Biochemist: How does a small protein grip an exposed strand edge, where backbone groups need hydrogen-bond partners and tryptophans and a methionine lie among charged side chains? That is the problem at this site on 6-carboxy-5,6,7,8-tetrahydropterin synthase from Bacteroidota.

The target is: MNKRFTFEMAHALRGYPGPCRHIHGHSYVLEVSVAGRLGAAGAADEGMVMDFGVLKTIVHQSVLTHYDHALVLHLEERPAIPMDHPLFARTVFVPWQPTCENLLRDIVERVSQRLPTDLRLAHARLYETATNWADWMPAGSTSAR

The starting minibinder is: GLSADEVWEKLYALAQELAAEYGDADFFTRRAHSDDDDDDYDDDSSARFRFSITRRSRDADGDERDVVLVFPRSAFDGSRDELLRLARRALIGQ

The two are predicted to dock like this:
Amino acid sequence: MNKRFTFEMAHALRGYPGPCRHIHGHSYVLEVSVAGRLGAAGAADEGMVMDFGVLKTIVHQSVLTHYDHALVLHLEERPAIPMDHPLFARTVFVPWQPTCENLLRDIVERVSQRLPTDLRLAHARLYETATNWADWMPAGSTSAR
Amino acid sequence: GLSADEVWEKLYALAQELAAEYGDADFFTRRAHSDDDDDDYDDDSSARFRFSITRRSRDADGDERDVVLVFPRSAFDGSRDELLRLARRALIGQ
């Protein structure tokens, strides 16, 4: 099952030699695919693996509440940001460069931690633009191998 | 030369093969518009993009380790076996 989510987020890449070192934003598109781990339950047929409402709630609560309409910066940028100013009220500091691939890695971790144990993320993609994206492919080490 | 989409399909297939073969790690692929070019190439040429694969594993202490291979443009001109050998050397250490 594949589900798409959108969010608006600004960021900057600390120390980057090009324009991405300046604050700029994207209309991100997140695509996630969920698969069953398959058990004795009746979910072994070609039916729905999970309720889309459940997946939507997980992504909203674990991802969008943190990143939608946020400014995301490396934590070492913190001294330069006047956090008492309302313009910066939704600034999120992370211990990694907020590149598309690193953001996707964090998103995958956040969603995977909240998925029911009979489900797994099978794939995720994060678009920065229509032509720029990152994909995540899980390790083949699941017990459902 | 190859278009950006043709390079991407080769890279994505490579990453799928590595993920299947080395099941102790996650793999990430990246296609990004290159910020290094002074001129805006007005086409879909692969030269406008940077392509990479990241292997993410955990050590014995549970700490994450990333190894990143940024592909030189010429890596996609050779055979698939040459591409696999480059990726295994850089990402796996073989």

Structural biologist: The binder lays its first strand along that edge, with its first helix alongside. All structures and binding effects here, however believable, are computed rather than measured. Every replacement is in the binder, and each variant is compared with the baseline, the best design so far.

Biochemist: What does Ala19Ser + Arg31Gln + Arg56Gln do?

Structural biologist: Helix residue Ala19 grazes target Met137. First-strand Arg31 hydrogen-bonds to the backbone of target Thr131 and Trp133 and rests against that tryptophan, while second-strand Arg56 lies against target Arg105. The predicted effect is negative, with no reliable binding arrangement. Losing Arg31 may contribute, but the three changes cannot be separated.

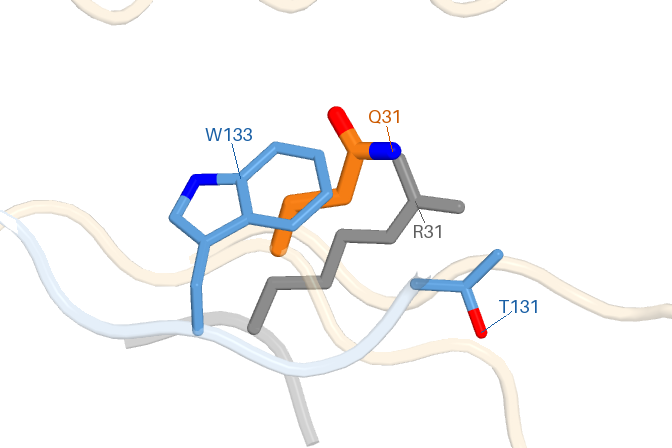
Arg31Gln near target Thr131 and Trp133, with the old side chain gray, the new one orange and target residues blue. Here and below, any dashes link polar atoms that lie close in one sampled model; a bond that most other predictions lack is treated as absent in the text.

Biochemist: And Tyr12Gly + Phe27Leu + Arg31Ser?

Structural biologist: Tyr12, on the helix, covers target Asp135 and Met137. Phe27 and Arg31 pair through their backbones with target Met137 and Trp133, respectively. Predicted binding is weaker, and the binder's placement becomes uncertain. Glycine could cost both packing and helix stability, though any of the three might be responsible.

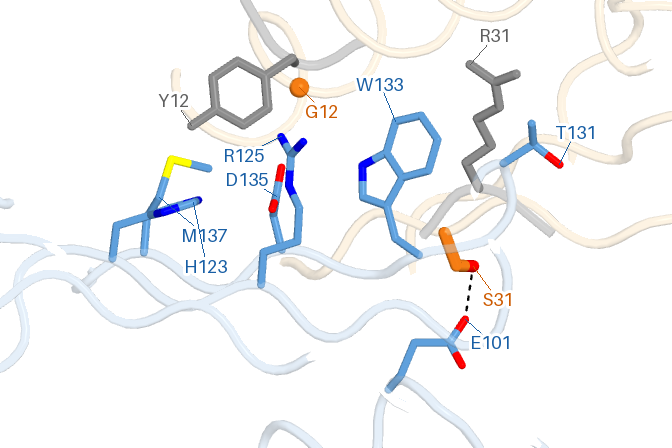
Arg31Ser and Tyr12Gly with target Thr131, Trp133, Asp135 and Met137.

Biochemist: What about Asp35Trp?

Structural biologist: This loop aspartate touches and hydrogen-bonds to target Tyr16. Predicted affinity is essentially unchanged, so the starting design remains the baseline. Tryptophan spreads over target Tyr16, Pro19 and Cys20, perhaps just repaying the lost hydrogen bond.

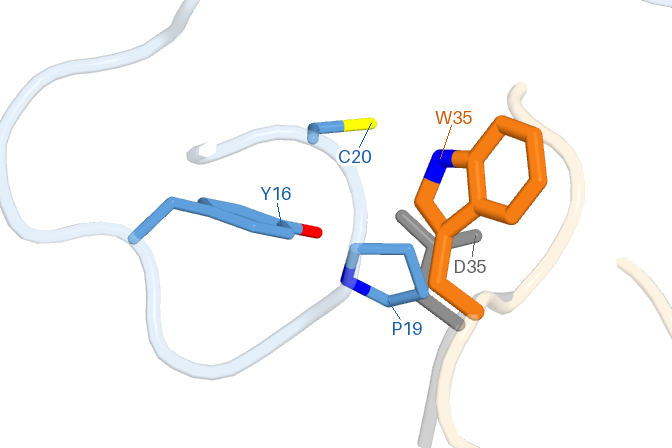
Asp35Trp beside target Tyr16, Pro19 and Cys20.

Biochemist: How does Trp8Tyr fare?

Structural biologist: Trp8, on the helix, sits against target Trp133 and Asp135. Predicted affinity rises sharply, and this becomes the baseline. Tyrosine still contacts target Trp133 and now hydrogen-bonds to both residues, so a smaller ring with a hydroxyl seems to suit this partly polar patch. Elsewhere, binder Tyr12 reaches target His123, while binder Thr29 loses a hydrogen bond to target Asp135.

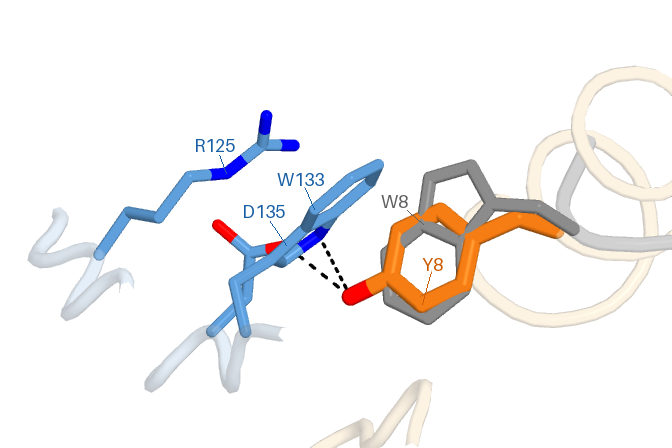
Trp8Tyr with target Arg125, Trp133 and Asp135.

Biochemist: What happens with Phe27Tyr?

Structural biologist: Phe27 makes a backbone hydrogen bond with target Met137. The replacement is favored by the calculation and is carried forward. Tyrosine makes the same bond, so the contacts do not explain the gain.

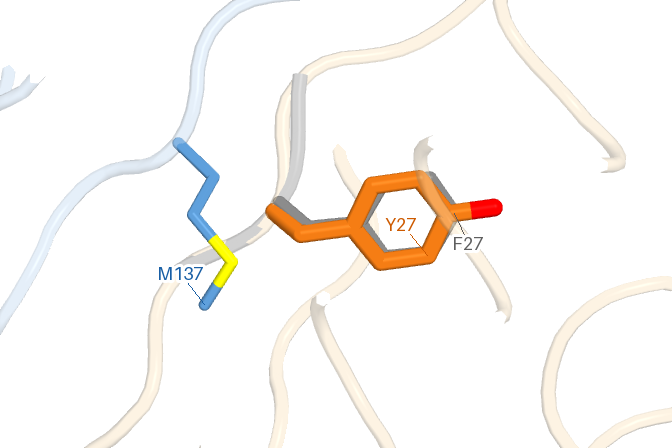
Phe27Tyr next to target Met137.

Biochemist: And Asp38Glu + Arg56Leu + Glu64Lys?

Structural biologist: Loop residue Asp38 has no lasting contact. Arg56 crowds the like-charged target Arg105, with which third-strand Glu64 forms a salt bridge. The predicted effect is neutral, and the baseline stays. Glu38 remains free, Leu56 touches target Arg105, and Lys64 pairs with target Glu109. Relieving repulsion while swapping salt bridges apparently yields little overall.

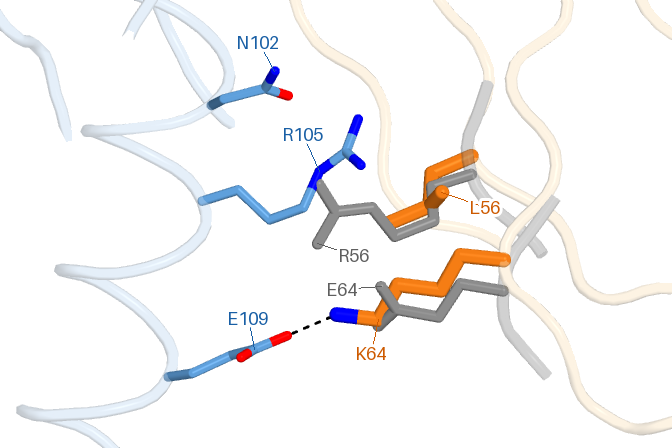
Arg56Leu and Glu64Lys near target Arg105 and Glu109.

Biochemist: What of Arg30Ile + Arg56Lys?

Structural biologist: Arg30, on the first strand, forms salt bridges with target Glu101 and Glu128 and touches target Cys100 and Ala134. Arg56 adjoins target Arg105. Predicted binding is much weaker, with no dependable model of the complex. Lysine preserves the charge at 56, so I suspect mainly isoleucine, which cannot pair with the glutamates.

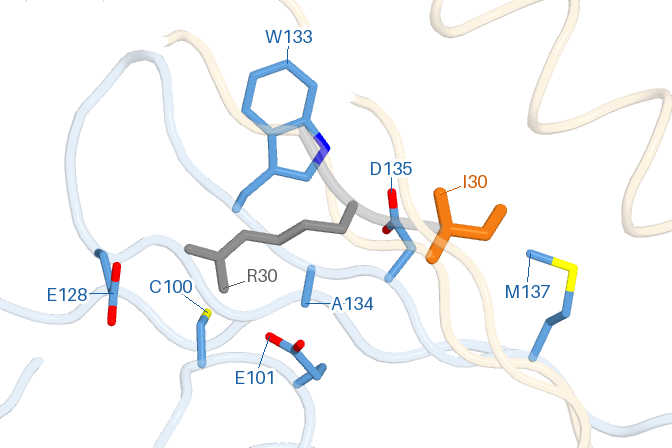
Arg30Ile with target Cys100, Glu101, Glu128 and Ala134.

Biochemist: What does Gly23Pro do?

Structural biologist: Gly23, in the loop between helix and first strand, skims target residues Ala139 to Thr142. The replacement is strongly disfavored by the calculation. Proline brushes only target Ala139, and binder Asp26 loses its hydrogen bond to target Trp136. In this sequence context, the rigid ring may distort the approach to the strand.

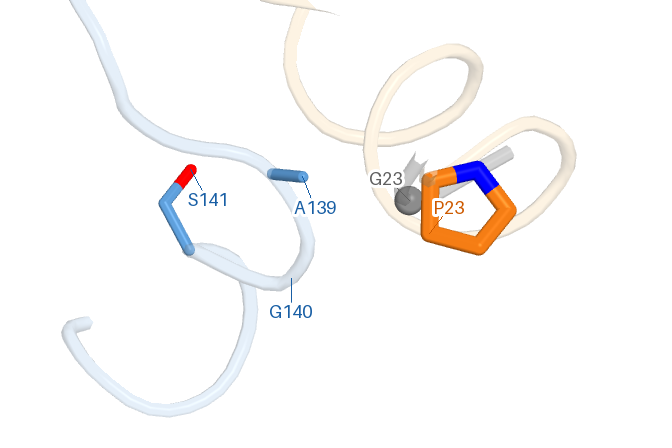
Gly23Pro beside target Ala139, Gly140 and Ser141.

Biochemist: How about Ala19Arg + Phe28Ile + Phe49Tyr?

Structural biologist: Ala19 scarcely reaches target Pro138 and Gly140. First-strand Phe28 lies against target Leu104, Arg105 and Trp136, and second-strand Phe49 against target Thr131. The predicted effect is positive, and all three join the baseline. Arg19 contacts target Met137 and hydrogen-bonds to the backbone of target Pro138. Ile28 trades target Leu104 for Glu101, while Tyr49 keeps the same partner. Arginine's reach is a plausible contributor, though it is not tested alone.

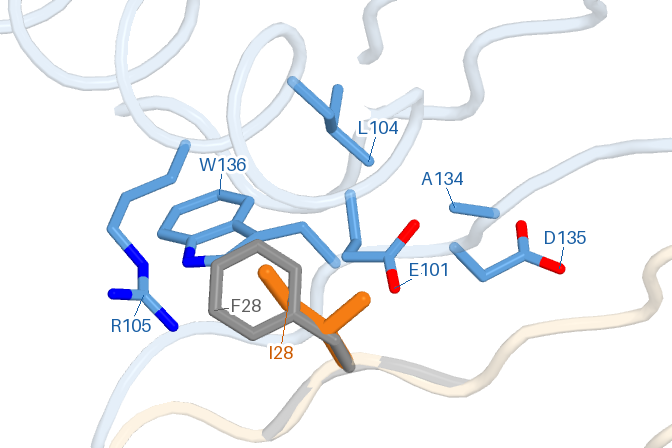
Phe28Ile among target Glu101, Leu104, Arg105 and Trp136.

Biochemist: And Gln16Leu?

Structural biologist: Gln16 leans from the helix onto target Met137. Predicted affinity holds about level, so glutamine stays. Leucine keeps that contact, and binder Asp26 gains a salt bridge to target Arg105. Either side chain seems adequate for covering the methionine.

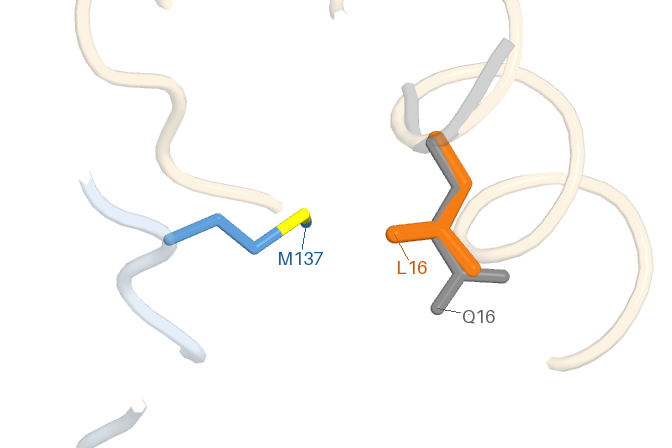
Gln16Leu next to target Met137.

Biochemist: What follows from Asp26Asn + Glu64Asp?

Structural biologist: First-strand Asp26 rests on target Trp136, hydrogen-bonding to it and to the backbone of target Ala139. Glu64 now sits near the like-charged target Glu109. Predicted affinity falls steeply. The binder shifts, Asn26 only grazes target Trp136 and Met137, Asp64 has no steady partner, and Arg30 loses its packing against target Cys100 and Glu101. The carboxylate at 26 may help position the strand.

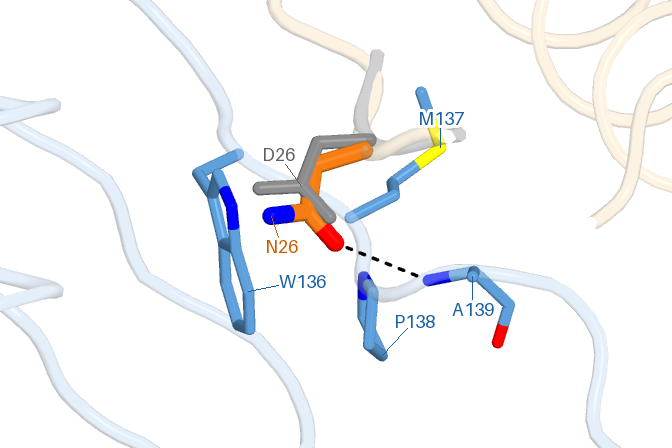
Asp26Asn with target Trp136, Met137 and Ala139.

Biochemist: And Asp5Ala + Asp26Asn?

Structural biologist: Helix residue Asp5 lightly touches target Trp133, while Asp26 holds target Trp136 and Ala139. This pair is expected to hurt badly. Ala5 makes no steady contact, and the binder shifts so that Asn26 takes over Tyr27's backbone bond to target Met137. Two similar outcomes sharing Asp26Asn suggest that a neutral amide cannot substitute here, although neither variant isolates it.

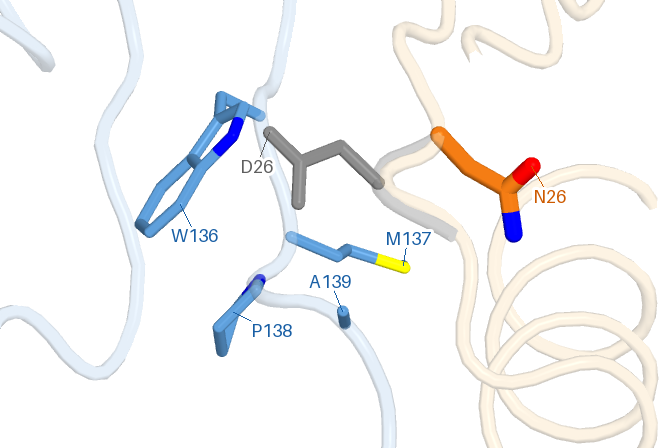
Asp26Asn alongside target residues Trp136 to Ala139.

Biochemist: What about Ile28Phe + Arg30Val?

Structural biologist: Ile28 contacts target Glu101, Arg105 and Trp136, and Arg30 bridges target Glu101 and Glu128. The predicted effect is strongly negative, and no convincing placement emerges. Earlier baselines accommodate Phe28, which points toward the loss of arginine's charge and length.

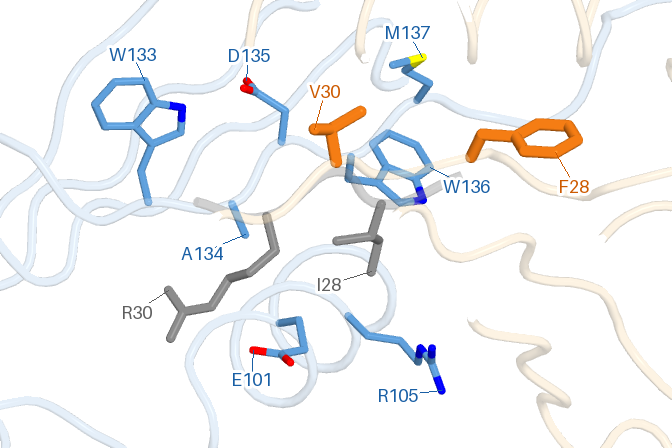
Arg30Val and Ile28Phe, overlaid on the earlier design's pose, near target Glu101, Arg105 and Trp136.

Biochemist: How does Gly23Pro + Ala25Gly fare?

Structural biologist: In this baseline Gly23 has a backbone hydrogen bond with target Gly140, and its loop neighbor Ala25 brushes target Pro138 and Ala139. Predicted binding is stronger, and both replacements are kept. Pro23 retains the bond and nestles against target Gly140 and Ser141, while Gly25 makes only light contact. Target Arg105 switches its salt bridge from binder Asp66 to Asp26. Glycine may give the loop freedom to accommodate proline, but the baseline has also changed since proline alone was disfavored, so that explanation is tentative.

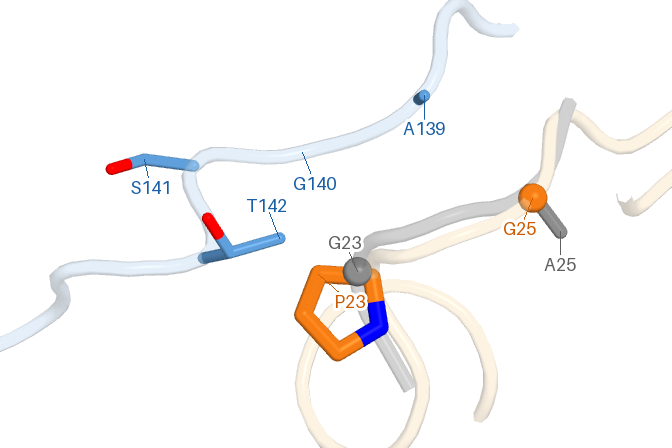
Gly23Pro and Ala25Gly beside target Ala139, Gly140 and Ser141.

Biochemist: What does Tyr8Phe + Arg19Asn + Arg30Lys do?

Structural biologist: Tyr8 hydrogen-bonds to target Trp133 and Asp135, Arg19 lies along target Met137 and Pro138, and Arg30 engages both target glutamates. Predicted affinity falls. Phe8 lacks the hydrogen bonds, Asn19 keeps a bond to the target Pro138 backbone but loses the packing, and Lys30 pairs only with target Glu101. Each loss could contribute, since even similar side chains differ in reach and bonding groups.

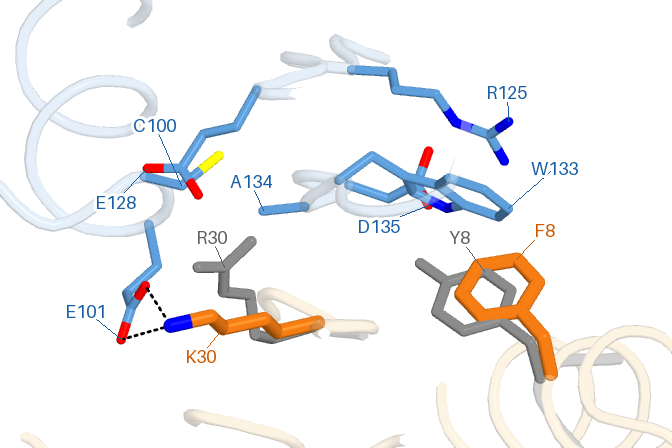
Arg30Lys and Tyr8Phe with target Glu101, Glu128, Trp133 and Asp135.

Biochemist: And Arg31Lys?

Structural biologist: Arg31 bonds to the backbone of target Thr131 and Trp133 and lies against the tryptophan. Predicted binding is about the same, so arginine stays. Lysine reproduces those contacts, suggesting that either long, positive side chain serves here.

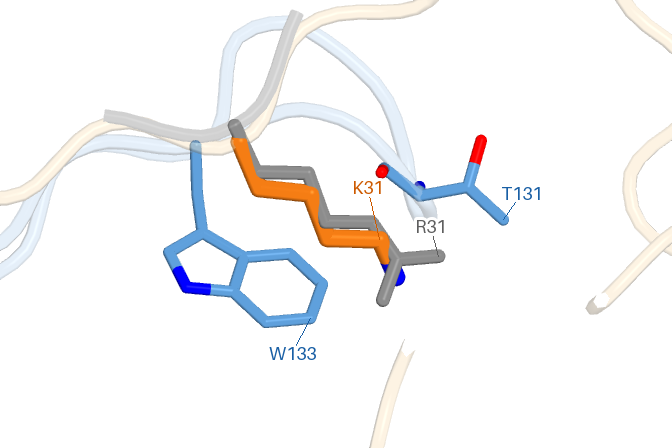
Arg31Lys near target Thr131 and Trp133.

Biochemist: What happens with Tyr27Arg?

Structural biologist: Tyr27 now rests against target Met137 as well as pairing with its backbone. The calculation heavily disfavors the replacement and finds no trustworthy binding arrangement. A flexible, charged side chain is probably a poor substitute for an aromatic ring beside methionine.

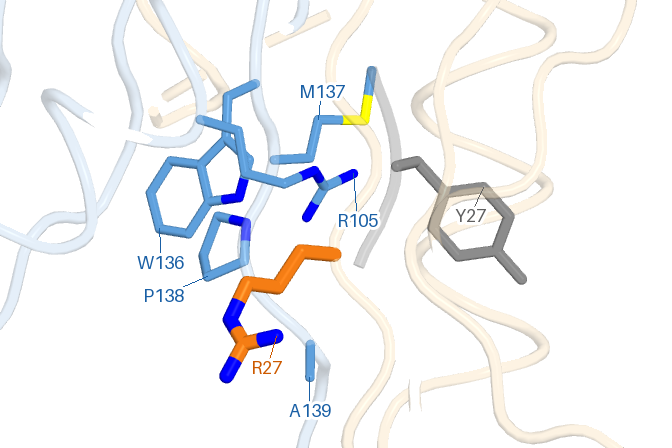
Tyr27Arg, overlaid on the earlier design's pose, near target Trp136 and Met137.

Biochemist: How about Asp26Phe + Arg31Ile?

Structural biologist: Asp26 forms a salt bridge with target Arg105 and a hydrogen bond with target Trp136, while Arg31 holds target Thr131 and Trp133. Predicted binding is far weaker. The binder shifts: Phe26 takes Tyr27's backbone bond to target Met137, Ile31 only skims target Asn132 and Trp133, and Pro23 lets go of target Gly140. Removing polar anchors at two points may let the strand slide.

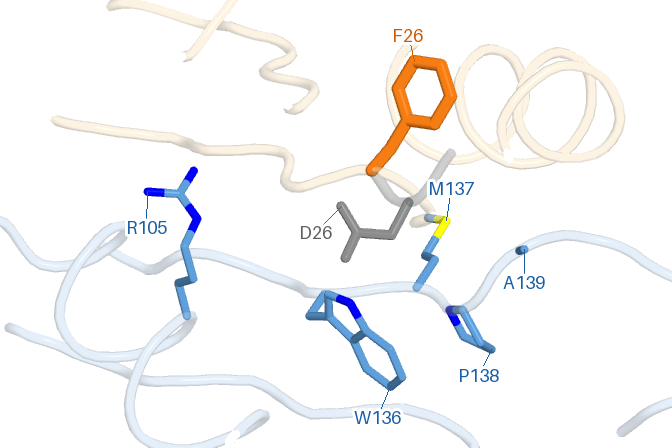
Asp26Phe with target Arg105, Trp136 and Met137.

Biochemist: Which design comes out best overall?

Structural biologist: The one carrying Trp8Tyr + Ala19Arg + Gly23Pro + Ala25Gly + Phe27Tyr + Phe28Ile + Phe49Tyr. Its predicted binding is much stronger than the starting design's, and its interface is modelled with confidence.

Its sequence is: GLSADEVYEKLYALAQELRAEYPDGDYITRRAHSDDDDDDYDDDSSARYRFSITRRSRDADGDERDVVLVFPRSAFDGSRDELLRLARRALIGQ

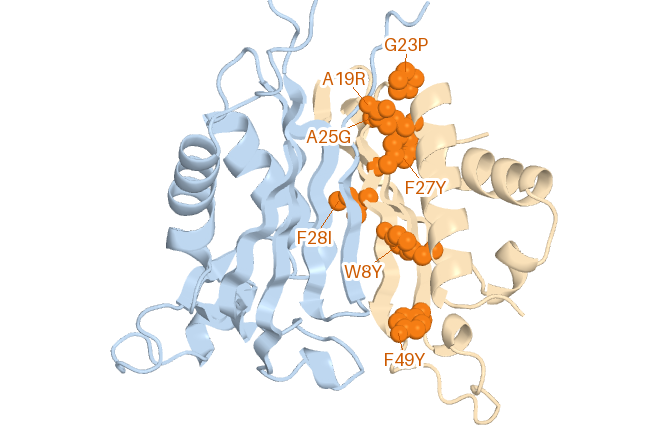
The whole final complex, with the target pale blue, the binder pale orange and side chains that differ from the start as orange spheres.

Biochemist: So what does this target want from a binder?

Structural biologist: The predictions favor a strand whose residues 27, 29 and 31 pair with the backbone of target Met137, Asp135 and Trp133. Along it, they favor aspartate at 26 for target Trp136 and Arg105, tyrosine at 27, a hydrophobic residue at 28, arginine at 30 for target Glu101 and Glu128, and arginine or lysine at 31.

On the helix, the clearest preference is tyrosine at 8, hydrogen-bonding to target Trp133 and Asp135, while binder positions 12, 15, 16 and 19 surround target Met137. The binder's Arg19 and its Pro23 with Gly25 are supported only in combinations.

The predictions argue against neutralizing Asp26, putting short hydrophobic residues at 30, placing arginine at 27, or adding proline at 23 without regard to its surroundings, though the evidence at 26 and 30 comes from combined replacements. Extra hydrophobic surface at 16 or 35 brings no predicted benefit.